# A nanobody at a helix-and-strand surface of MadC

An aspartate projects from a helix of MadC, the malonyl-S-ACP:biotin-protein carboxyltransferase of Malonomonas rubra, placing a negative charge beside a patch of nonpolar side chains. The nanobody variants compared here share this mixed surface as their target. Every complex is a computed model, and every binding outcome is a prediction rather than a measurement.

Target sequence: AKWTELQDKSFLEATARERAVGIVDEGTFTEFCGPFDKIYSPHLPLMGEAIEYDDGLVAGVGKIGKKPIFVISQEGRFIGGSIGEVSGAKMVKTIQLASDLYEEMVSEKPDLPEEMRPAVVISFETGGVRLHEANAGLLAHAEVMDQIQNCRGRVPIISLIGSRVGCFGGMGFVAAATDVIIMSQFGRLGLTGPEVIEQEMGKDEFDASDRALVYRTTGGKHKYIIGDCNYLAADSIRSFRETTTAVLQKPMEEIETFRRIGSMEKIKEQIELVKLSVSLKPKDSMDVWAHAGNENPESLINMTLDEFLAQAKRLKA

Starting nanobody: EVQLVESGGGVVQPGRSLRLSCAASGFRFSSYAMHWVRQAPGKGLEWIGWIYHSGKTMYNPSLKSLVTISRDDSTNTLYLQMNSLRAEDTAIYYCAKGTPLFEWITKGRAMDYWGKGTLVTVSS

Here is the predicted structure of the unmutated complex.
């Protein structure tokens, strides 16, 4: 009952824990508790205990089918989702556990079935680095990027972006480095954040306080059209779970083809799409949508997800 | 049948070094983390450290500068190097097999099989 009710809950409105529990199969989520770096015990990490030390980040492991799913879920209600020393360490160690599990499994069975391959799911909700812990937060970003690189080709990493705070700052680069990005139309992703755009272009050309403009340039529909995200989901835990499940049924080598930062050629492609988007000097993302071939771009705003996916044309570089 | 057999114990003078071995059989040694644990006379168990299948190590902070754990997957052997031994290092030293990682992180038991131990006595 509690888990099945979560499936219909708005991903935007959900807590970090609700998102984490709802993405994996019912009854399979084990939350990691306590400070990883202070454990003297042979137990690493503390398992199945009450949350005592989360620093705005829920981490744990569950399953989708036979596949172990390591979940990292940020809580924007905690200091705007900013990354600190503890939350950074939890994120790093959770990804490390996923790769450690994969290595154990393939050492035991070199022809590991794809249905058993561990995966990482990261539900982002962050404005960036916590100011009073800036050095620790920056180090955490570098360490997370190292763990993502360590997982490449072995453990797929899926980014979920649909929470109220969105995914901004250095975590935008982290999301881009993962294998697949799934957004809802309410998700916001700041690979080129509104404040960075405003700083580069000046406020006369782009006003970060214009909330409609921000949603149209960082939002899921826009990001899907310009190729910054791979999939759109409806604003429900169910839709994110179903999309994640469908992606993870694919072979690892197919999942790798979705990666936005994985080769110099793909990096160049993304740079050109961003340059094209900016070079149009749009007052609104709808100018970009029109350039992509959408004859009535305003109609895309109010479309249902199914209508949008059937009709929207994506930008080509 | 999982078997772990420690060796290399004995009497050693303070300030000297000693290397313990643990011969493993009955499981795929290269797939699992391995641990060293010791028990001084009349005391509880003290975790020394572990080594993952990748070769990564973690140590009890109070012992970190005094010990080194290594493994040789080609001979299924775990090692504990101890330096600058003191009388308080007198203990029975055990090796232990790590529980499969998923079971450990979901159910909390870190070690599933133990050796019989080898006695180290540090005495002048």
């Amino acid at each position: 009952a509690k888990w099945t009710e979560l499936q219909d809950k708005s991903f935007l409105e959900a807590t970090a824990r609700e998102r984490a529990v709802g993405i994996v199969d019912e009854g399979t989520f084990t939350e990691f508790c306590g400070p990883f770096d202070k454990i003297y015990s042979p137990h690493l990490p503390l398992m199945g205990e009450a949350i005592e030390y989360d620093d705005g980040l829920v981490a744990g492991v569950g399953k989708i089918g036979k596949k172990p799913i390591f979940v990292i879920s940020q809580e924007g209600r905690f200091i705007g989702g900013s990354i600190g020393e503890v939350s950074g360490a939890k994120m790093v160690k959770t990804i490390q556990l996923a790769s450690d599990l994969y290595e154990e499994m393939v050492s035991e069975k070199p022809d590991l079935p794809e249905e058993m391959r561990p995966a990482v799911v990261i539900s982002f909700e962050t404005g960036g680095v916590r100011l009073h812990e800036a050095n620790a937060g920056l180090l955490a970003h570098a360490e997370v990027m190292d763990q993502i690189q360590n997982c490449r080709g072995r453990v797929p990493i899926i980014s979920l972006i649909g929470s109220r705070v969105g995914c901004f700052g250095g975590m935008g680069f982290v999301a881009a480095a993962t294998d697949v990005i799934i957004m809802s139309q309410f998700g916001r992703l700041g690979l080129t954040g509104p404040e960075v755009i405003e700083q580069e272009m000046g406020k006369d050309e782009f006003d970060a306080s214009d909330r409609a403009l921000v949603y149209r340039t960082t939002g899921g529909k826009h990001k899907y059209i310009i190729g910054d995200c791979n999939y759109l989901a409806a604003d429900s835990i169910r839709s994110f779970r179903e999309t994640t499940t469908a992606v993870l049924q694919k072979p690892m080598e197919e999942i790798e083809t979705f990666r936005r930062i994985g080769s110099m050629e793909k990096i160049k492609e993304q740079i050109e799409l961003v340059k094209l988007s900016v070079s149009l000097k749009p007052k609104d993302s709808m100018d970009v949508w029109a350039h992509a071939g959408n004859e009535n771009p305003e109609s895309l705003i109010n479309m249902t997800l199914d209508e949008f996916l059937a009709q929207a044309k994506r930008l080509k570089a | 049948e999982v078997q772990l057999v420690e060796s290399g114990g004995g009497v050693v003078q303070p300030g000297r070094s000693l290397r313990l071995s643990c011969a493993a059989s009955g499981f795929r040694f290269s797939s699992y983390a391995m641990h060293w644990v010791r028990q001084a006379p009349g005391k509880g168990l003290e975790w020394i450290g572990w080594i993952y299948h990748s070769g990564k190590t973690m140590y009890n902070p109070s012992l970190k500068s005094l010990v080194t754990i290594s493994r040789d997957d080609s001979t299924n052997t775990l090692y504990l190097q101890m330096n600058s031994l003191r009388a308080e290092d007198t203990a029975i030293y055990y090796c232990a097999k790590g529980t499969p990682l998923f079971e450990w992180i979901t159910k909390g038991r870190a070690m599933d099989y133990w050796g019989k131990g080898t006695l180290v006595t540090v005495s002048s």

Residues are numbered sequentially along each chain, not by an antibody scheme. At the start, binder Lys56 in CDR2 forms a salt bridge with that aspartate, target Asp100, while CDR1 meets the same helix farther along. In CDR3, binder Leu101 lies against the helix, and Phe102 and Ile105 reach the neighboring strands.

## Round 1: M58W/T106L

With M58W/T106L, predicted binding is greatly reduced. Binder Met58 only grazes target Leu44, as binder Thr106 does target Thr30 and Val61, yet the variant has no reliable docking position. The larger side chains may lack room, though either swap could be responsible. The starting design remains the running best.

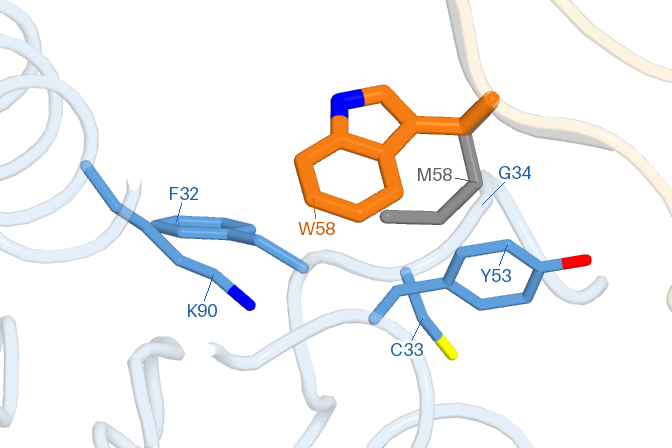
M58W near target Phe32, Tyr53 and Lys90, with the old binder laid onto the new pose, the old side chain gray, the new one orange and target residues blue. These views use one predicted model apiece and draw its polar contacts as dashes; the text counts only contacts that most of the models share.

## Round 2: W50Y/F102Y/W104A

W50Y/F102Y/W104A improves the modelled interface and becomes the running best. Both binder tryptophans previously rested on target Leu44. In the shifted pose, binder Tyr50 lies against target Pro42 and hydrogen-bonds to its backbone, while Ala104 has no persistent partner.

Binder Tyr102 keeps the phenylalanine's contacts with target Val61, Lys63, Pro68 and Leu101. Binder Tyr52 and Leu101 gain contact with target His43, and binder Ile105 leaves target Val61. Removing two bulky rings may let the loops settle differently, but no single swap can take the credit.

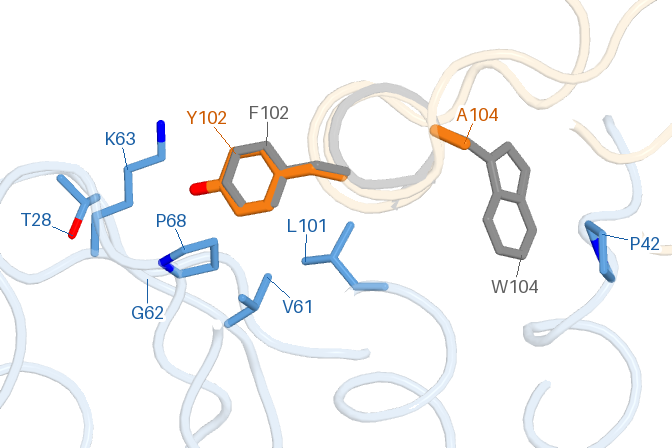
F102Y and W104A, with target Pro42, Val61, Lys63, Pro68 and Leu101.

## Round 3: R28A/S30N

R28A/S30N is predicted to be deleterious and is not kept. Binder Arg28 rests against target Glu108, which alanine scarcely reaches, while Asn30 gains a backbone hydrogen bond with target Ser107. The pose moves, adding contacts with target Tyr40 but costing binder Tyr50, Tyr52 and Met58 their packing against target Pro42, His43 and Pro45. These losses plausibly outweigh the gains.

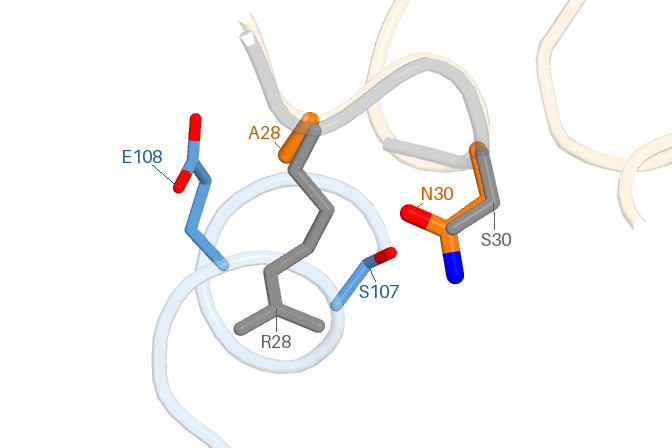
R28A and S30N, with target Ser107 and Glu108.

## Round 4: Y50W/G108A

The modelled interface deteriorates sharply under Y50W/G108A, so the running best stands. Tryptophan lacks the hydroxyl of binder Tyr50, the likely partner of the target Pro42 backbone. Binder Gly108 only brushes target Asp37 and Ile39, but alanine could restrict the shapes available to CDR3. With no dependable pose for the variant, both explanations remain conjecture.

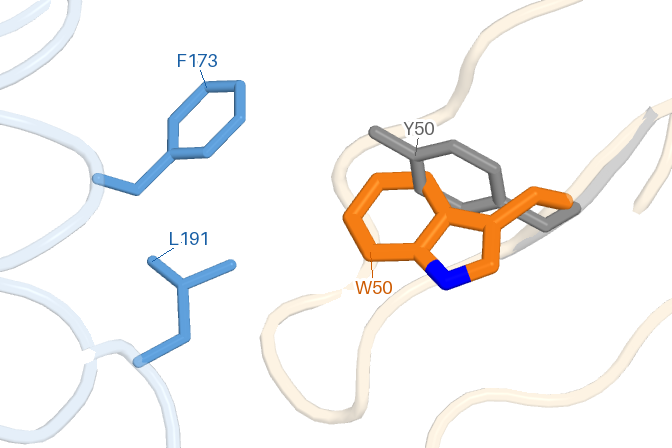
Y50W near target Phe173 and Leu191, with the old binder superimposed on the new pose.

## Round 5: Y102S/I105V

Y102S/I105V is expected to reduce affinity greatly and is set aside. Binder Tyr102 covers the patch around target Val61 and Pro68, and binder Ile105 sits against target Phe32, Phe70 and Leu97. Both replacements offer less nonpolar surface to bury, which may be why no convincing complex emerges.

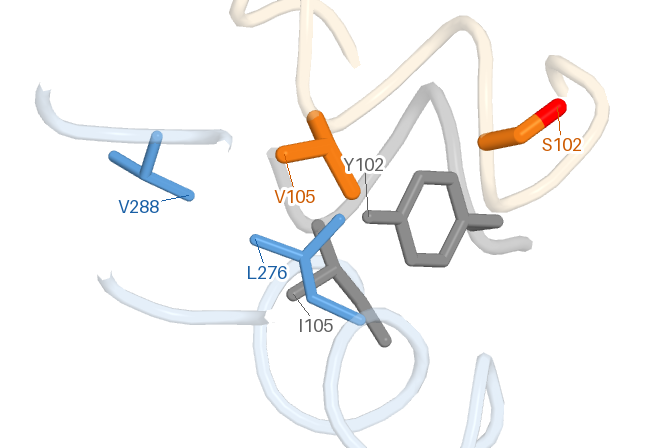
Y102S and I105V near target Leu276 and Val288, with the old binder laid onto the new pose.

## Round 6: R28S/Y50W/Y102F

After R28S/Y50W/Y102F, predicted binding falls far below the running best, and the binder's placement is uncertain. Serine shortens the side chain that meets target Glu108, and the other swaps remove hydroxyls near target Pro42 and Lys63. Binder Trp50 and Phe102 were both accommodated in the starting design, so any harm from them presumably depends on the surrounding sequence.

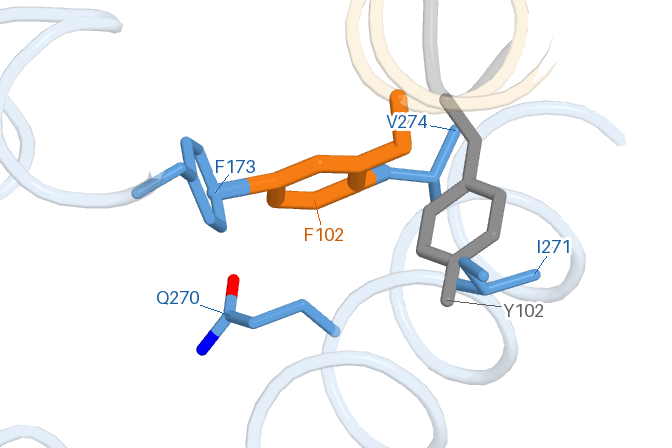
Y102F near target Phe173, Ile271 and Val274, with the old binder overlaid on the new pose.

## Round 7: Y50W/P100S/Y102F

Y50W/P100S/Y102F is predicted to be strongly deleterious and is dropped. Binder Pro100 hardly contacts target Glu104, but its ring may hold CDR3 in shape. The variant again lacks a trustworthy pose. Y50W is common to rounds 4, 6 and 7, suggesting that tyrosine better suits the position beside target Pro42 in this background, although the swap never appears alone.

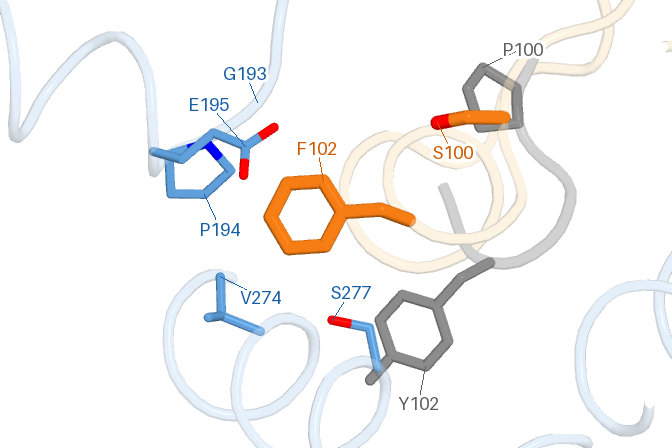
P100S and Y102F near target Pro194, Glu195 and Val274, with the old binder laid onto the new pose.

## Round 8: A33Y/I105L

With A33Y/I105L, predicted binding is slightly improved, and both swaps are carried forward. Binder Ala33 had no lasting contact, whereas Tyr33 is long enough to hydrogen-bond to target Asp100. Binder Leu105 keeps target Phe32 and Phe70, exchanges Leu97 for Leu46, and adds a backbone hydrogen bond with His43.

As the pose adjusts, binder Leu101 also reaches target Leu46, but binder Tyr50, Tyr52 and Met58 lose their packing against target Pro42, His43 and Pro45. That trade may explain why the gain is small.

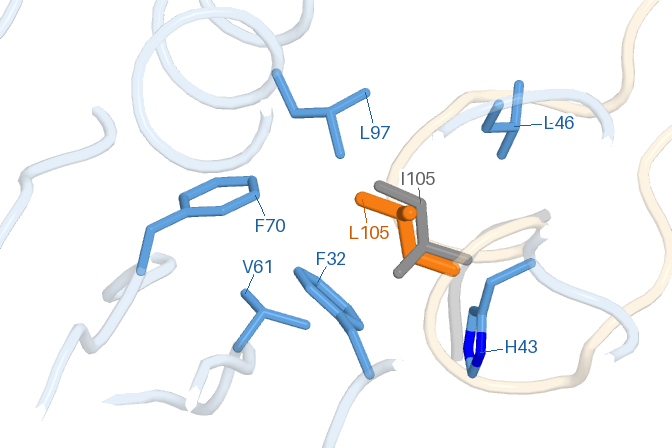
I105L among target Phe32, His43, Leu46, Val61, Phe70 and Leu97.

## Round 9: L105Q

The single swap L105Q greatly reduces predicted binding, and leucine stays. Binder Leu105 nestles among target Phe32, Leu46 and Phe70, while the glutamine variant cannot be placed with confidence. An amide here would probably give up its hydrogen bonds to water without finding replacements among those side chains.

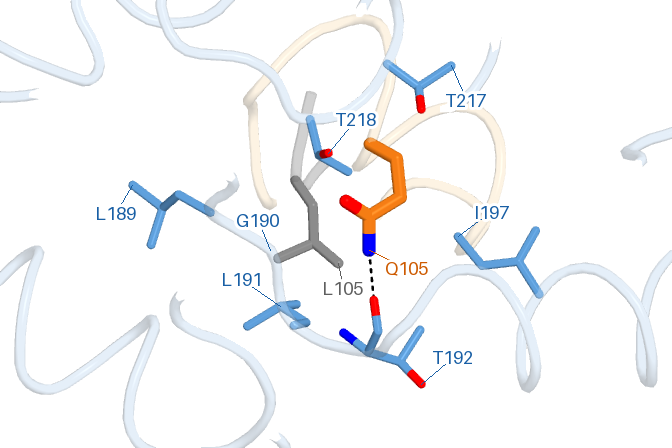
L105Q near target Leu189, Leu191 and Ile197, with the old binder superimposed on the new pose.

## Round 10: K56E/L101I

K56E/L101I is expected to reduce affinity, leaving the running best in place. Binder Glu56 forms a salt bridge with target Lys93 and a hydrogen bond with Gln96, but it puts a negative charge beside target Asp100, the lysine's former partner.

Binder Ile101 remains on the helix at target Asp100, Leu101 and Glu104, yet loses Leu46 and Leu97. Elsewhere, contacts with target Pro42 and His43 appear, and CDR1 contacts with target Glu108 disappear. Charge repulsion and poorer nonpolar fit could both contribute.

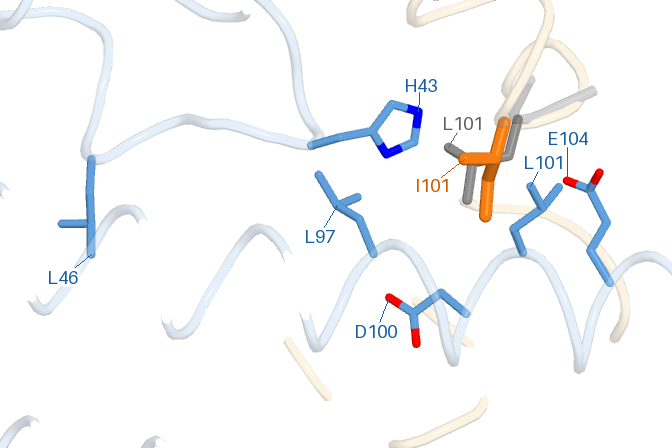
L101I with target Leu46, Leu97, Asp100, Leu101 and Glu104.

## Round 11: T106N

Under T106N, the modelled interface deteriorates severely, and threonine is retained. Binder Thr106 only skims target Thr30 and Val61, so its contacts do not explain the loss of a well-defined pose. Its small, β-branched side chain may support the loop's conformation, which would also fit the leucine result in round 1.

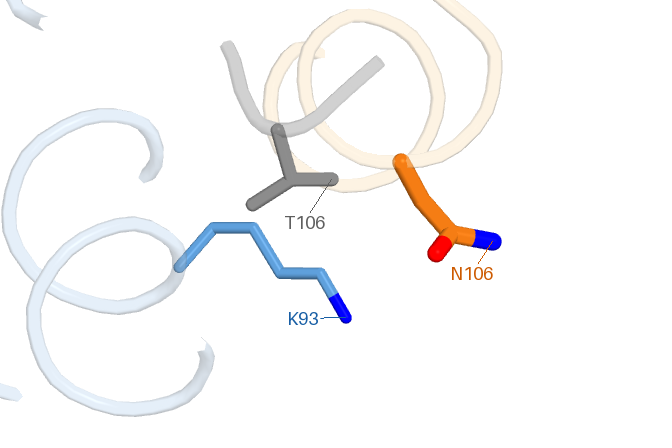
T106N near target Lys93, with the old binder overlaid on the new pose.

## Round 12: Y52K/L101R

Y52K/L101R is predicted to be highly deleterious and is discarded. Binder Tyr52 hydrogen-bonds to the target backbone at Asp100 and Glu104, and binder Leu101 lies among target Leu46, Leu97 and Leu101. Positive charges might seem suited to an acidic helix, but no credible pose results. Burying arginine among leucines is a likely cost, as is losing the tyrosine.

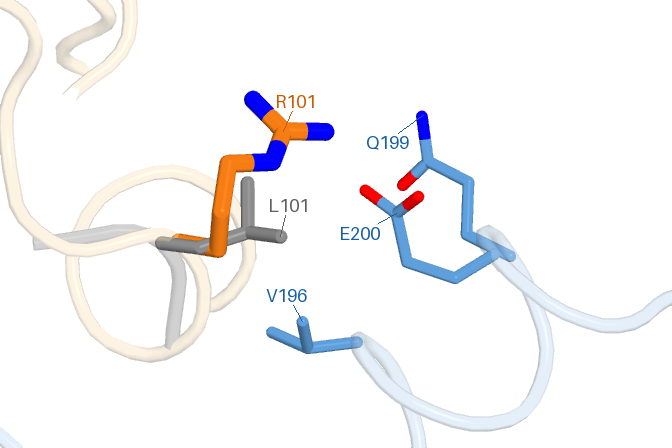
L101R near target Val196, Gln199 and Glu200, with the old binder laid onto the new pose.

## Round 13: L105V

L105V brings a large drop in predicted binding and is not adopted. Valine is still nonpolar, yet the docking becomes uncertain. It is one carbon smaller than leucine or isoleucine, both accommodated here, and may be too short to fill the space beside target Phe32, Leu46 and Phe70.

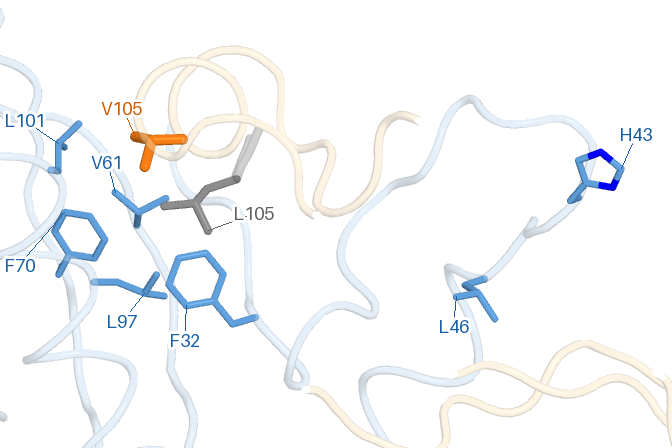
L105V with target Phe32, His43, Leu46 and Phe70.

## Round 14: K56R/M58E

K56R/M58E is expected to enhance affinity greatly and becomes the running best. Binder Arg56 preserves the salt bridge with target Asp100 and the packing against Gln96, adding a hydrogen bond to the latter. Binder Met58 lay against target Gly48, whereas Glu58 forms a salt bridge with target Lys93. Binder Tyr52 also gains a hydrogen bond to target Glu103.

Unlike the variant in round 10, this one gives both target Lys93 and Asp100 an oppositely charged partner. That match probably underlies the gain, though the two swaps' shares cannot be separated.

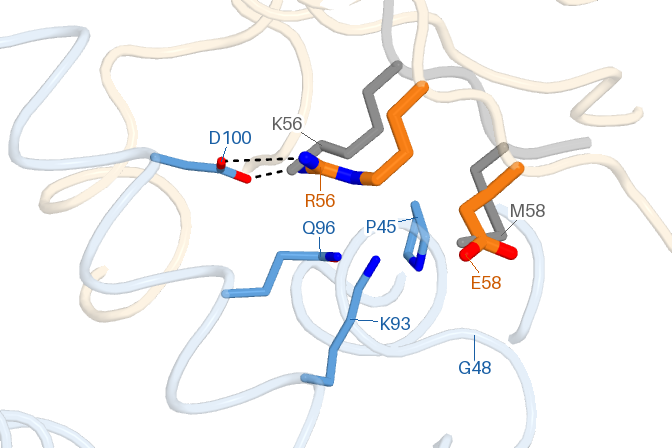
K56R and M58E, with target Gly48, Lys93, Gln96 and Asp100.

## Round 15: P100H/L101Y/T106F

With P100H/L101Y/T106F, predicted binding is sharply reduced, and the running best holds. Aromatic rings replace binder Leu101, which fits among the target's leucines, and binder Pro100 and Thr106, which make only glancing contact. The variant has no reliable pose, perhaps because of crowding or a distorted CDR3.

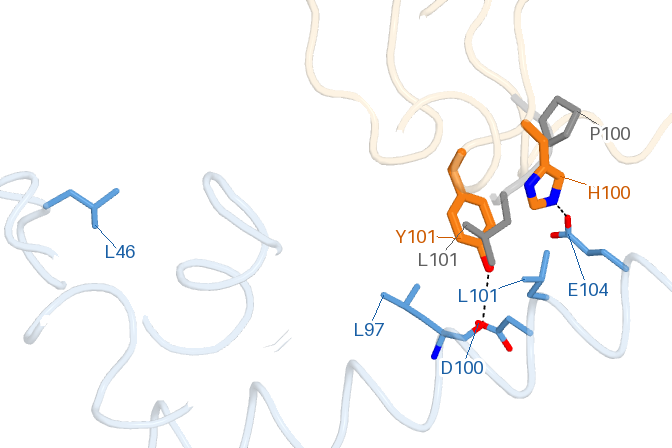
P100H and L101Y, with target Leu46, Leu97, Asp100, Leu101 and Glu104.

## The design carrying A33Y/W50Y/K56R/M58E/F102Y/W104A/I105L

The best design overall comes from round 14 and includes the swaps of rounds 2 and 8. Its interface is modelled with confidence, and its predicted binding is far better than that of the start.

Final nanobody: EVQLVESGGGVVQPGRSLRLSCAASGFRFSSYYMHWVRQAPGKGLEWIGYIYHSGRTEYNPSLKSLVTISRDDSTNTLYLQMNSLRAEDTAIYYCAKGTPLYEALTKGRAMDYWGKGTLVTVSS

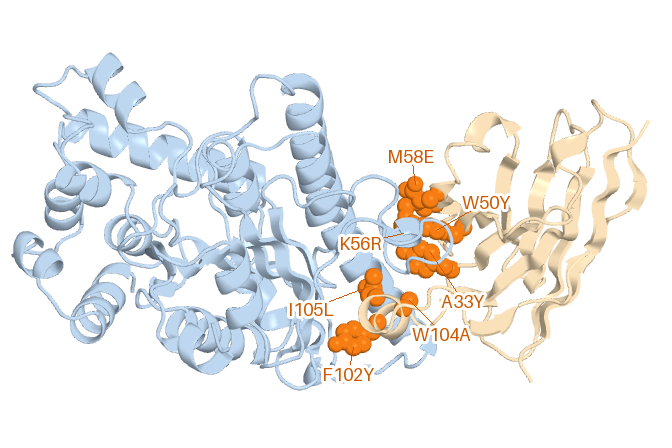
The final complex, with the target pale blue, the binder pale orange and side chains that differ from the start as orange spheres.

## What this surface asks of a binder

The predictions favor a nonpolar core in CDR3. Binder Leu101 fits among target Leu46, Leu97 and Leu101, and binder Leu105 reaches target Phe32, Leu46 and Phe70. An aromatic ring at binder position 102 covers target Val61, Lys63 and Pro68.

Along the helix, they favor matched polar partners: binder Glu58 for target Lys93, binder Arg56 and Tyr33 for target Asp100, binder Tyr52 for target Glu103, and binder Arg28, Ser31 and Tyr32 for target Glu108.

The clearest changes to avoid, each predicted to be harmful alone, are a polar or shorter side chain at binder position 105 and asparagine in place of Thr106. Combined swaps argue more tentatively against a negative charge at 56, charge or extra bulk at 101, replacing Pro100, and tryptophan at 50 once position 104 is alanine.